Engineer: The target is the Hikeshi-like domain-containing protein from Giardia intestinalis.

Target sequence: MFGCVVCHLGYSDQFQQTAEGSYLLSFPNSFGLGNISVFTFAPASLTSCAVEVAVSADGFYEKIGYLTEYSPSITFVTGLERLNKAELPFSLCLTLVPLESVDQNLPYQPTDYELALLNQATTKMVDHFKRYLAPSVVAHGGQEYVSLKRVMMWKDTFLKESKALGTFWD

Starting minibinder: MELINVDQIVDDEPDYLVEVLADAYSYAYGKIPSSRYRREVKRQIRRALRRESFREFLARQLA

Folding the sequences together gives this model.
Amino acid sequence: MFGCVVCHLGYSDQFQQTAEGSYLLSFPNSFGLGNISVFTFAPASLTSCAVEVAVSADGFYEKIGYLTEYSPSITFVTGLERLNKAELPFSLCLTLVPLESVDQNLPYQPTDYELALLNQATTKMVDHFKRYLAPSVVAHGGQEYVSLKRVMMWKDTFLKESKALGTFWD
Amino acid sequence: MELINVDQIVDDEPDYLVEVLADAYSYAYGKIPSSRYRREVKRQIRRALRRESFREFLARQLA
Repeated sequence: MFGCVVCHLGYSDQFQQTAEGSYLLSFPNSFGLGNISVFTFAPASLTSCAVEVAVSADGFYEKIGYLTEYSPSITFVTGLERLNKAELPFSLCLTLVPLESVDQNLPYQPTDYELALLNQATTKMVDHFKRYLAPSVVAHGGQEYVSLKRVMMWKDTFLKESKALGTFWD
Repeated sequence: MELINVDQIVDDEPDYLVEVLADAYSYAYGKIPSSRYRREVKRQIRRALRRESFREFLARQLA
């Protein structure tokens, strides 16, 4: 009924039912994992309910989003590697819930794991930006100045470097 | 192309610089974020820009 694809591990559909409307798939750790896609093979069966998708690890439980009749798949990252928790066992938890419970939890909000990644990535990007601009700062009248052209050149340089490094953001 | 005061980037015209950095972030991730997610990106960028001025950053590098 459900399946997942985990980057660097492949496909699995070995969800175990733990209770009525509750399903679990466990992993020994998240080391080296990328994106996880979770989906239902029977979206037409979700006319009055949705599937709540969550990640559980070592006392943490985080809602990721929902599968619905018209949104039968979801893709996310756990963020455990970037939180220095990649060696922990974790589980994908699927729970059938009433559709009315979904309307108040929009799937477009970042998870706690995505927020941690966002904080790290924005800090690294701003540090790169400051290092790039620092040699071109011009002091005048007790003030520091940079040119708009140099700022835009940074953007082009940053995008090229991030693609060349391949792992700058993951 | 005109000069921008570094301290004014954070205080007076933060939206321009924040937009440039937010666009760079979006391109680096290769996705189109929701307006709520983009607002959070801008908030984090603004916080990071205010953490340390360019003058303080340069002084730290010389130490």

Analyst: All structures and binding outcomes here are computational estimates, and none has been measured.

Engineer: What does L49R/F54L do to the starting binder?

Analyst: It gives a large predicted loss. In the start, binder L49 in helix 2 rests against target V126 and F129, and binder F54 in helix 3 against target F129, K130 and L133. The variant has no reliable modelled placement, so its contacts are unknown. Adding charge and removing a ring at this largely hydrophobic patch could each hurt.

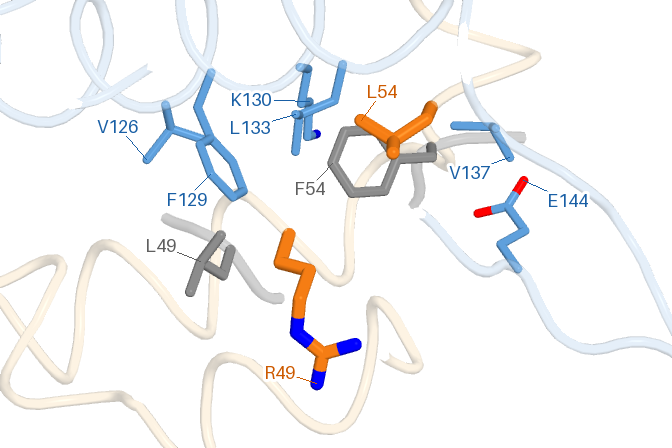
Binder mutations L49R/F54L near target V126, F129, K130 and L133, with old side chains gray, new ones orange and target residues blue. The close-ups each come from a single predicted structure, whose polar contacts are dashed; some don't hold up in repeat predictions, and the text doesn't count them.

Engineer: And L49D/E52D/Q61L?

Analyst: A predicted loss. Binder D49 forms a salt bridge with target K130 but gives up the leucine's contacts with V126 and F129. The binder's loop residue 52 keeps its backbone hydrogen bond to target K130, and position 61 stays marginal. As the binder shifts, its L21 also leaves target F129 and W154. The ion pair may not repay the lost hydrophobic packing. The start remains the reference.

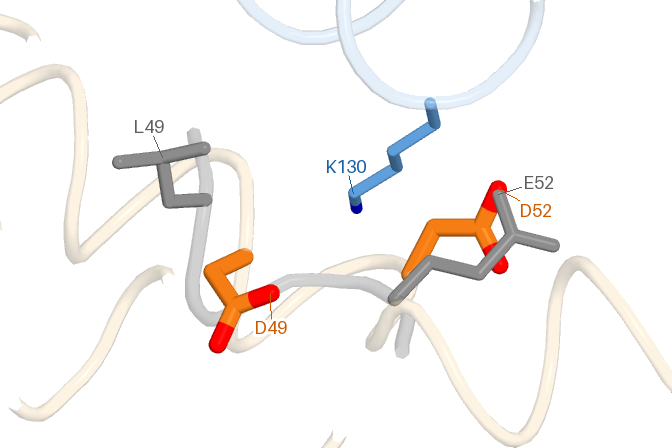
L49D and E52D beside target K130, with the old binder overlaid on the new pose.

Engineer: What about E2R alone?

Analyst: That brings a predicted gain and becomes the reference. Position 2, in the binder's N-terminal loop, keeps its backbone hydrogen bond with target L148, and arginine now also lies against that leucine, plausibly using its longer hydrocarbon stretch. The binder resettles, bringing its Y16 against target V151 and M152 and easing a like-charge approach between binder D7 and target E144. The benefit may therefore be partly indirect.

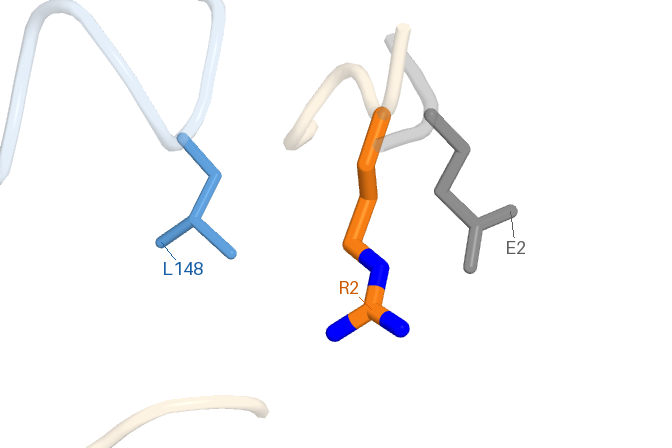
E2R next to target L148.

Engineer: How does L17W/Y29V compare with that?

Analyst: The result is a predicted loss. Both sit in binder helix 1. L17 touches target M125, F129 and W154, whereas tryptophan touches F129 and V151. Position 29 trades target L117 for W169. The binder moves, and its Y16 loses target V151 and M152. The bulky indole may displace the helix, though the valine could also be responsible.

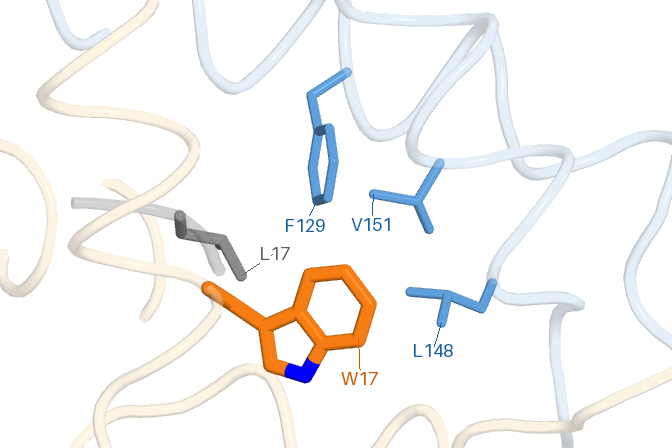
L17W with target F129, L148 and V151, the old binder overlaid on the new pose.

Engineer: What happens with I9V/Y25W/Y27N?

Analyst: This variant shows a predicted loss. In helix 1, binder W25 exchanges the tyrosine's contact with target E114 for L117, L118 and W169, while N27 only grazes target K163 where tyrosine had no stable partner. In the binder's loop, I9 lay against target F129 and V151, but the shorter valine just brushes F129 and V146. Binder L3 and V6 also lose target Y145. A loosened N-terminal loop may outweigh what tryptophan adds.

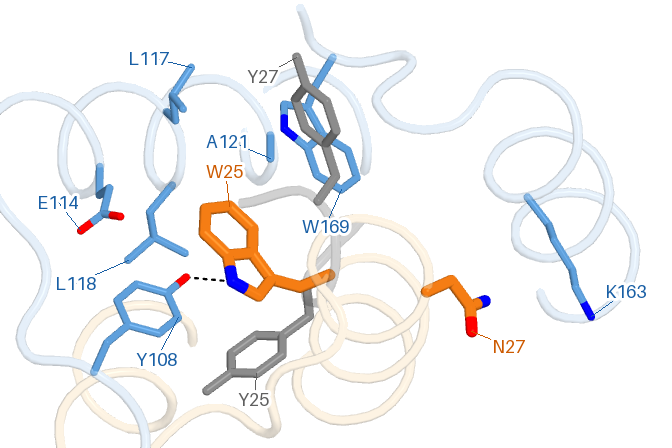
Y25W and Y27N, with target residues including L117, L118, K163 and W169.

Engineer: And A24Y/Y37K/F54Y?

Analyst: The predicted loss is large, and the complex cannot be modelled with confidence. In the reference, binder A24 in helix 1 meets target F168, Y37 in helix 2 skims target E114, and F54 nestles among target F129, K130, L133, A134, V137, E144 and V146. A ring replacing alanine could crowd the interface, and a hydroxyl at 54 could be costly to bury, but neither is tested alone.

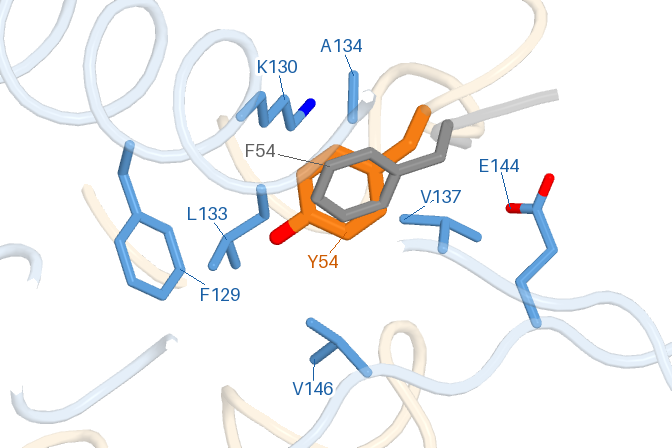
F54Y among target F129, K130, L133, A134, V137, E144 and V146.

Engineer: What does Y27E/E40L do?

Analyst: It yields a predicted gain, so both mutations join E2R in the reference. Binder Y27 had no lasting contact, whereas glutamate forms a salt bridge with target K155 and touches L159. In helix 2, binder E40 lay against target L115, and leucine instead meets P110 and L118. Each looks chemically apt, with an acid facing a lysine and a hydrophobe facing nonpolar residues. They arrive together and the binder repositions, so neither gets sole credit.

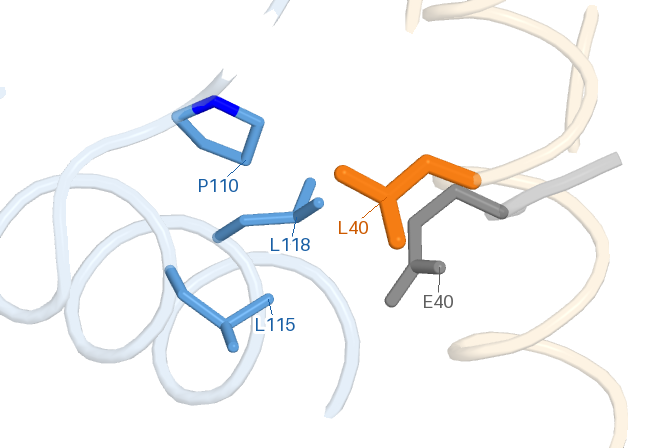
E40L with target P110, L115 and L118, the old binder overlaid on the new pose.

Engineer: How about L21A/F57K?

Analyst: A large predicted loss. Binder L21 in helix 1 reaches target M125, F129 and W154, while alanine retains only M125. In helix 3, binder F57 lay along target D127, K130 and R131. Lysine makes a salt bridge with D127 but puts positive charge near R131. The binder shifts too. Both the gap at 21 and repulsion at 57 are plausible causes.

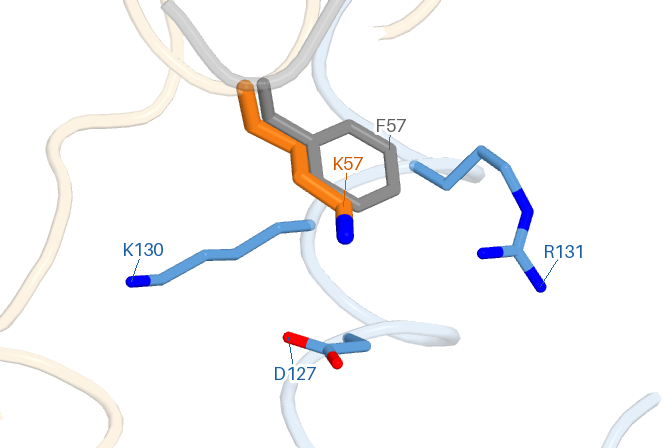
F57K beside target D127, K130 and R131.

Engineer: What if the only mutation is L21I?

Analyst: That also produces a large predicted loss. Binder I21 still touches target M125, F129 and W154, and little changes elsewhere, although binder Y25 loses target T122. The contacts don't explain a drop this size. Isoleucine branches closer to the backbone and is less favorable in helices, so I infer that this site needs leucine's shape as well as its hydrophobicity.

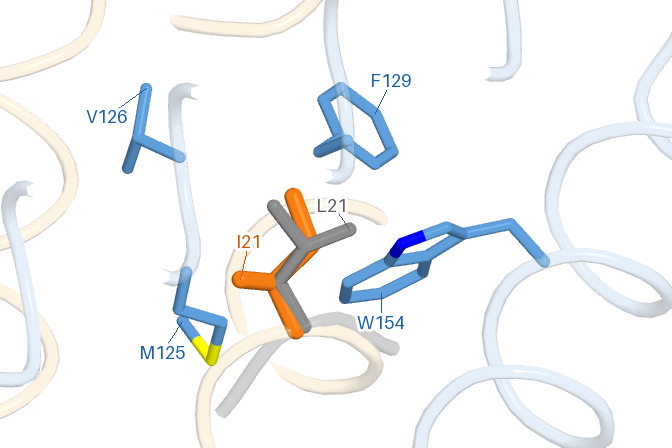
L21I with target M125, V126, F129 and W154.

Engineer: And K31I?

Analyst: The prediction is essentially unchanged, and the reference keeps lysine. This position lies in the loop after binder helix 1, and neither side chain holds a consistent target contact here. That probably explains why removing the charge matters so little.

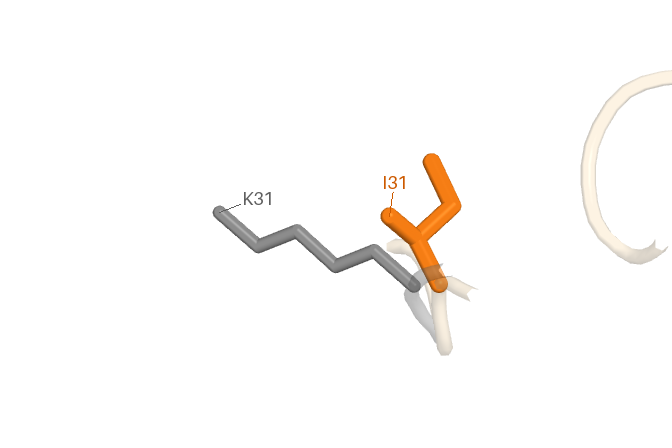
K31I with the old binder overlaid on the new pose and no target residue close enough to draw.

Engineer: What comes of S53T?

Analyst: There is a large predicted loss. Binder S53, in the loop before helix 3, makes only glancing contact with target K130 and E144, and threonine only with K130. Farther away, binder V6 trades target V146 for Y145, and binder D7 loses target Q143 and a hydrogen bond to the E144 backbone. The local contacts don't account for the drop, though the extra methyl might disturb the turn into helix 3.

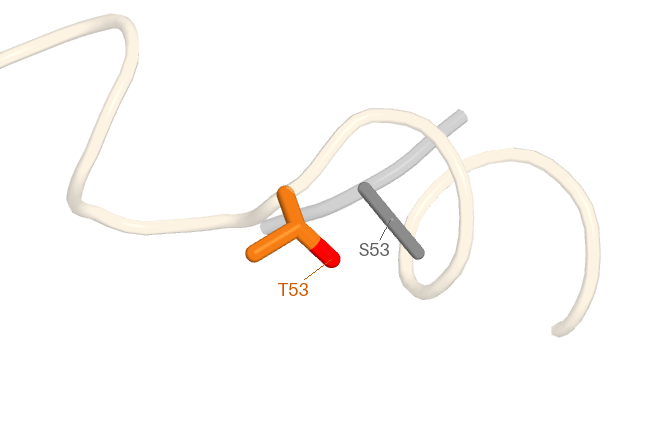
S53T with the old binder overlaid on the new pose and no target residue near enough to show.

Engineer: How does L3M/V6P/Y29R fare?

Analyst: It makes a predicted gain, and all three mutations enter the reference. In the N-terminal loop, binder M3 keeps the leucine's contacts with target Y145 and S147 and adds V138 and V146. Binder P6 lacks an amide hydrogen and loses valine's backbone hydrogen bond with target E144, but keeps V146 and reaches F129. Binder R29 rests on target W169, which tyrosine only brushed. Flexible methionine may fit the surface better, proline may stiffen the loop, and arginine suits an aromatic face, but their contributions can't be separated.

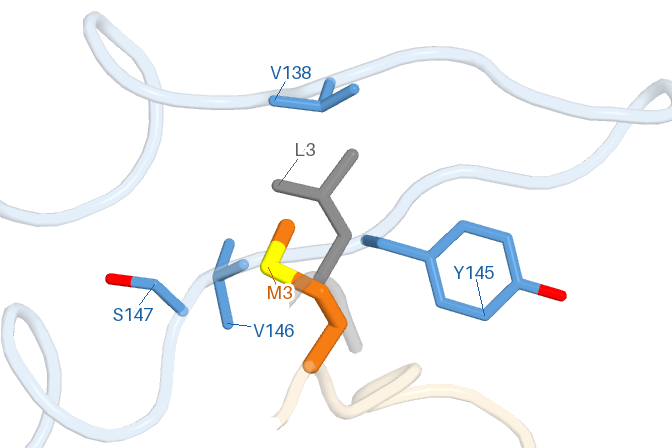
L3M against target V138, Y145, V146 and S147.

Engineer: What about L21E/I45Q/L58F?

Analyst: With a large predicted loss, this variant has no dependable bound model. In the reference, binder L21 meets target M125, F129 and W154, I45 in helix 2 meets target T122 and M125, and L58 in helix 3 meets target A134, V137 and E144. Polar groups at 21 and 45 would be costly to bury, and phenylalanine may crowd position 58. Any of these could contribute.

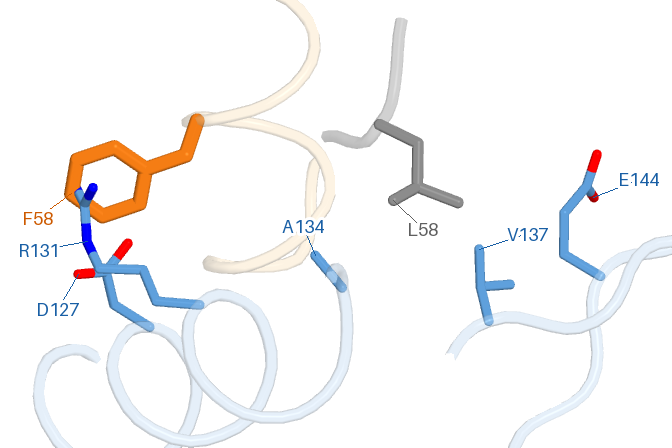
L58F near target A134, V137 and E144, with the variant overlaid on the earlier design's pose.

Engineer: And I32A/R51A/F54I?

Analyst: Here the predicted loss is large. Binder loop position 32 has no regular target partner before or after. In helix 2, R51A removes a hydrogen bond to target T123. Binder I54 keeps target K130, L133, A134 and V137 and gains a backbone hydrogen bond to E144, but loses V146. The binder moves, and its I4 also leaves target V146. Every variant replacing F54 fares badly, which suggests that its ring matters, though each carries other mutations.

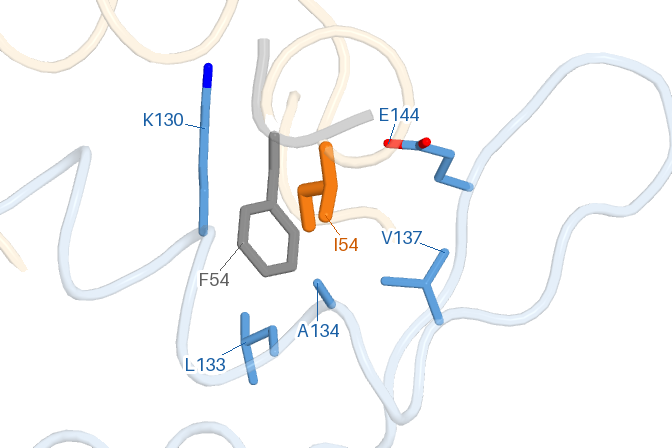
F54I among target K130, L133, A134, V137 and E144, with the old binder overlaid on the new pose.

Engineer: What does S35R do?

Analyst: It leads to a predicted loss. Binder S35 in helix 2 lightly touches target Q104, and arginine finds no stable partner. Binder R36 loses target Q104, and binder P6 loses target F129. A second arginine beside R36 may unsettle its neighbor while adding nothing itself.

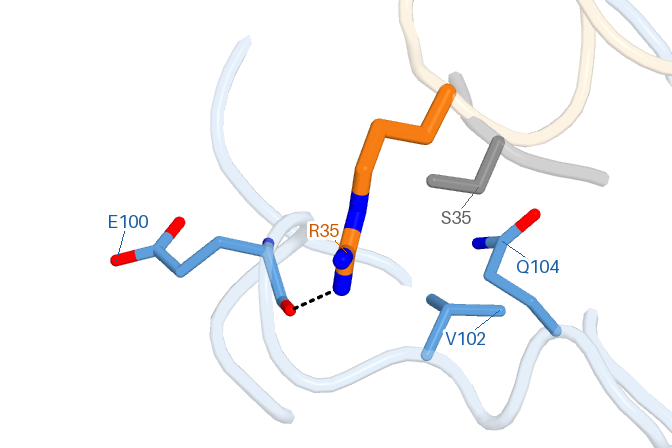
S35R near target E100, V102 and Q104.

Engineer: And A28V/R36L?

Analyst: That pair gives a predicted loss. In helix 1, binder V28 keeps alanine's contacts with target F158 and W169 and adds S162. Binder R36 in helix 2 lay along target Q104, L106 and Y108, hydrogen bonding to the backbone of L106 and P107. Leucine's side chain cannot make those bonds, and it meets target F60, T78 and L80 instead. Binder R29 gains a salt bridge with target E114, but that apparently doesn't compensate for the lost loop contacts or any crowding by valine.

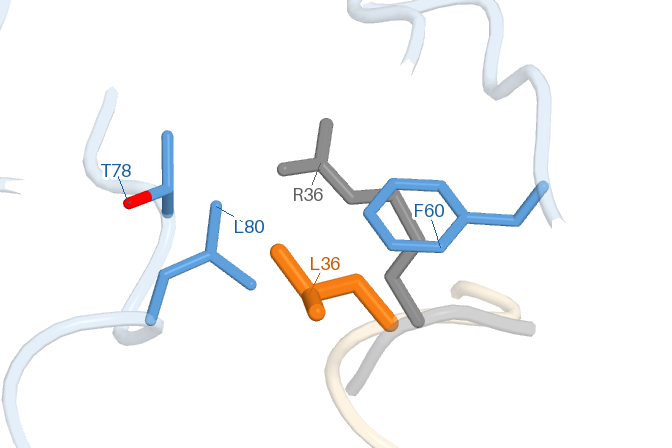
R36L with target F60, T78 and L80, the old binder overlaid on the new pose.

Engineer: Which design is best overall?

Analyst: The one carrying E2R/L3M/V6P/Y27E/Y29R/E40L, with a large predicted gain over the start and a confidently modelled interface.

Final sequence: MRMINPDQIVDDEPDYLVEVLADAYSEARGKIPSSRYRRLVKRQIRRALRRESFREFLARQLA

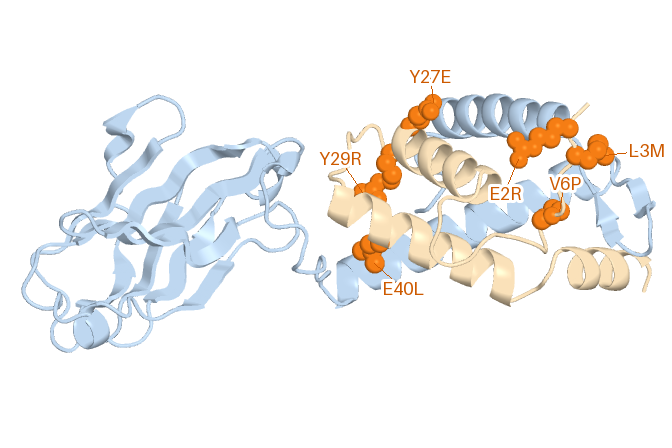
The final complex, with the target pale blue, the binder pale orange and side chains that differ from the start as orange spheres.

Engineer: So what does this target want from a binder?

Analyst: The predictions favor a closely fitted hydrophobic center. Binder L17, L21, I45 and L49 cover target T122, M125, V126, F129 and W154, while binder F54 and L58 cover the patch around target A134 and V137. The clearest evidence is for leucine at 21, where even isoleucine gives a large predicted loss.

They also favor an N-terminal loop with backbone hydrogen bonds to target V146 and L148, and arginine at binder position 2. Binder M3 and P6 along that stretch, E27 opposite target K155, R29 on target W169 and L40 against target P110 and L118 all belong to predicted gains, though only in combination. Binder R36 appears useful for holding the target's loop around L106.

The predictions argue against charged or polar replacements in the hydrophobic center, even when a salt bridge forms, and against arginine at binder position 35 or threonine at 53. Residues that hardly touch the target can still matter, so their small side chains are worth keeping here.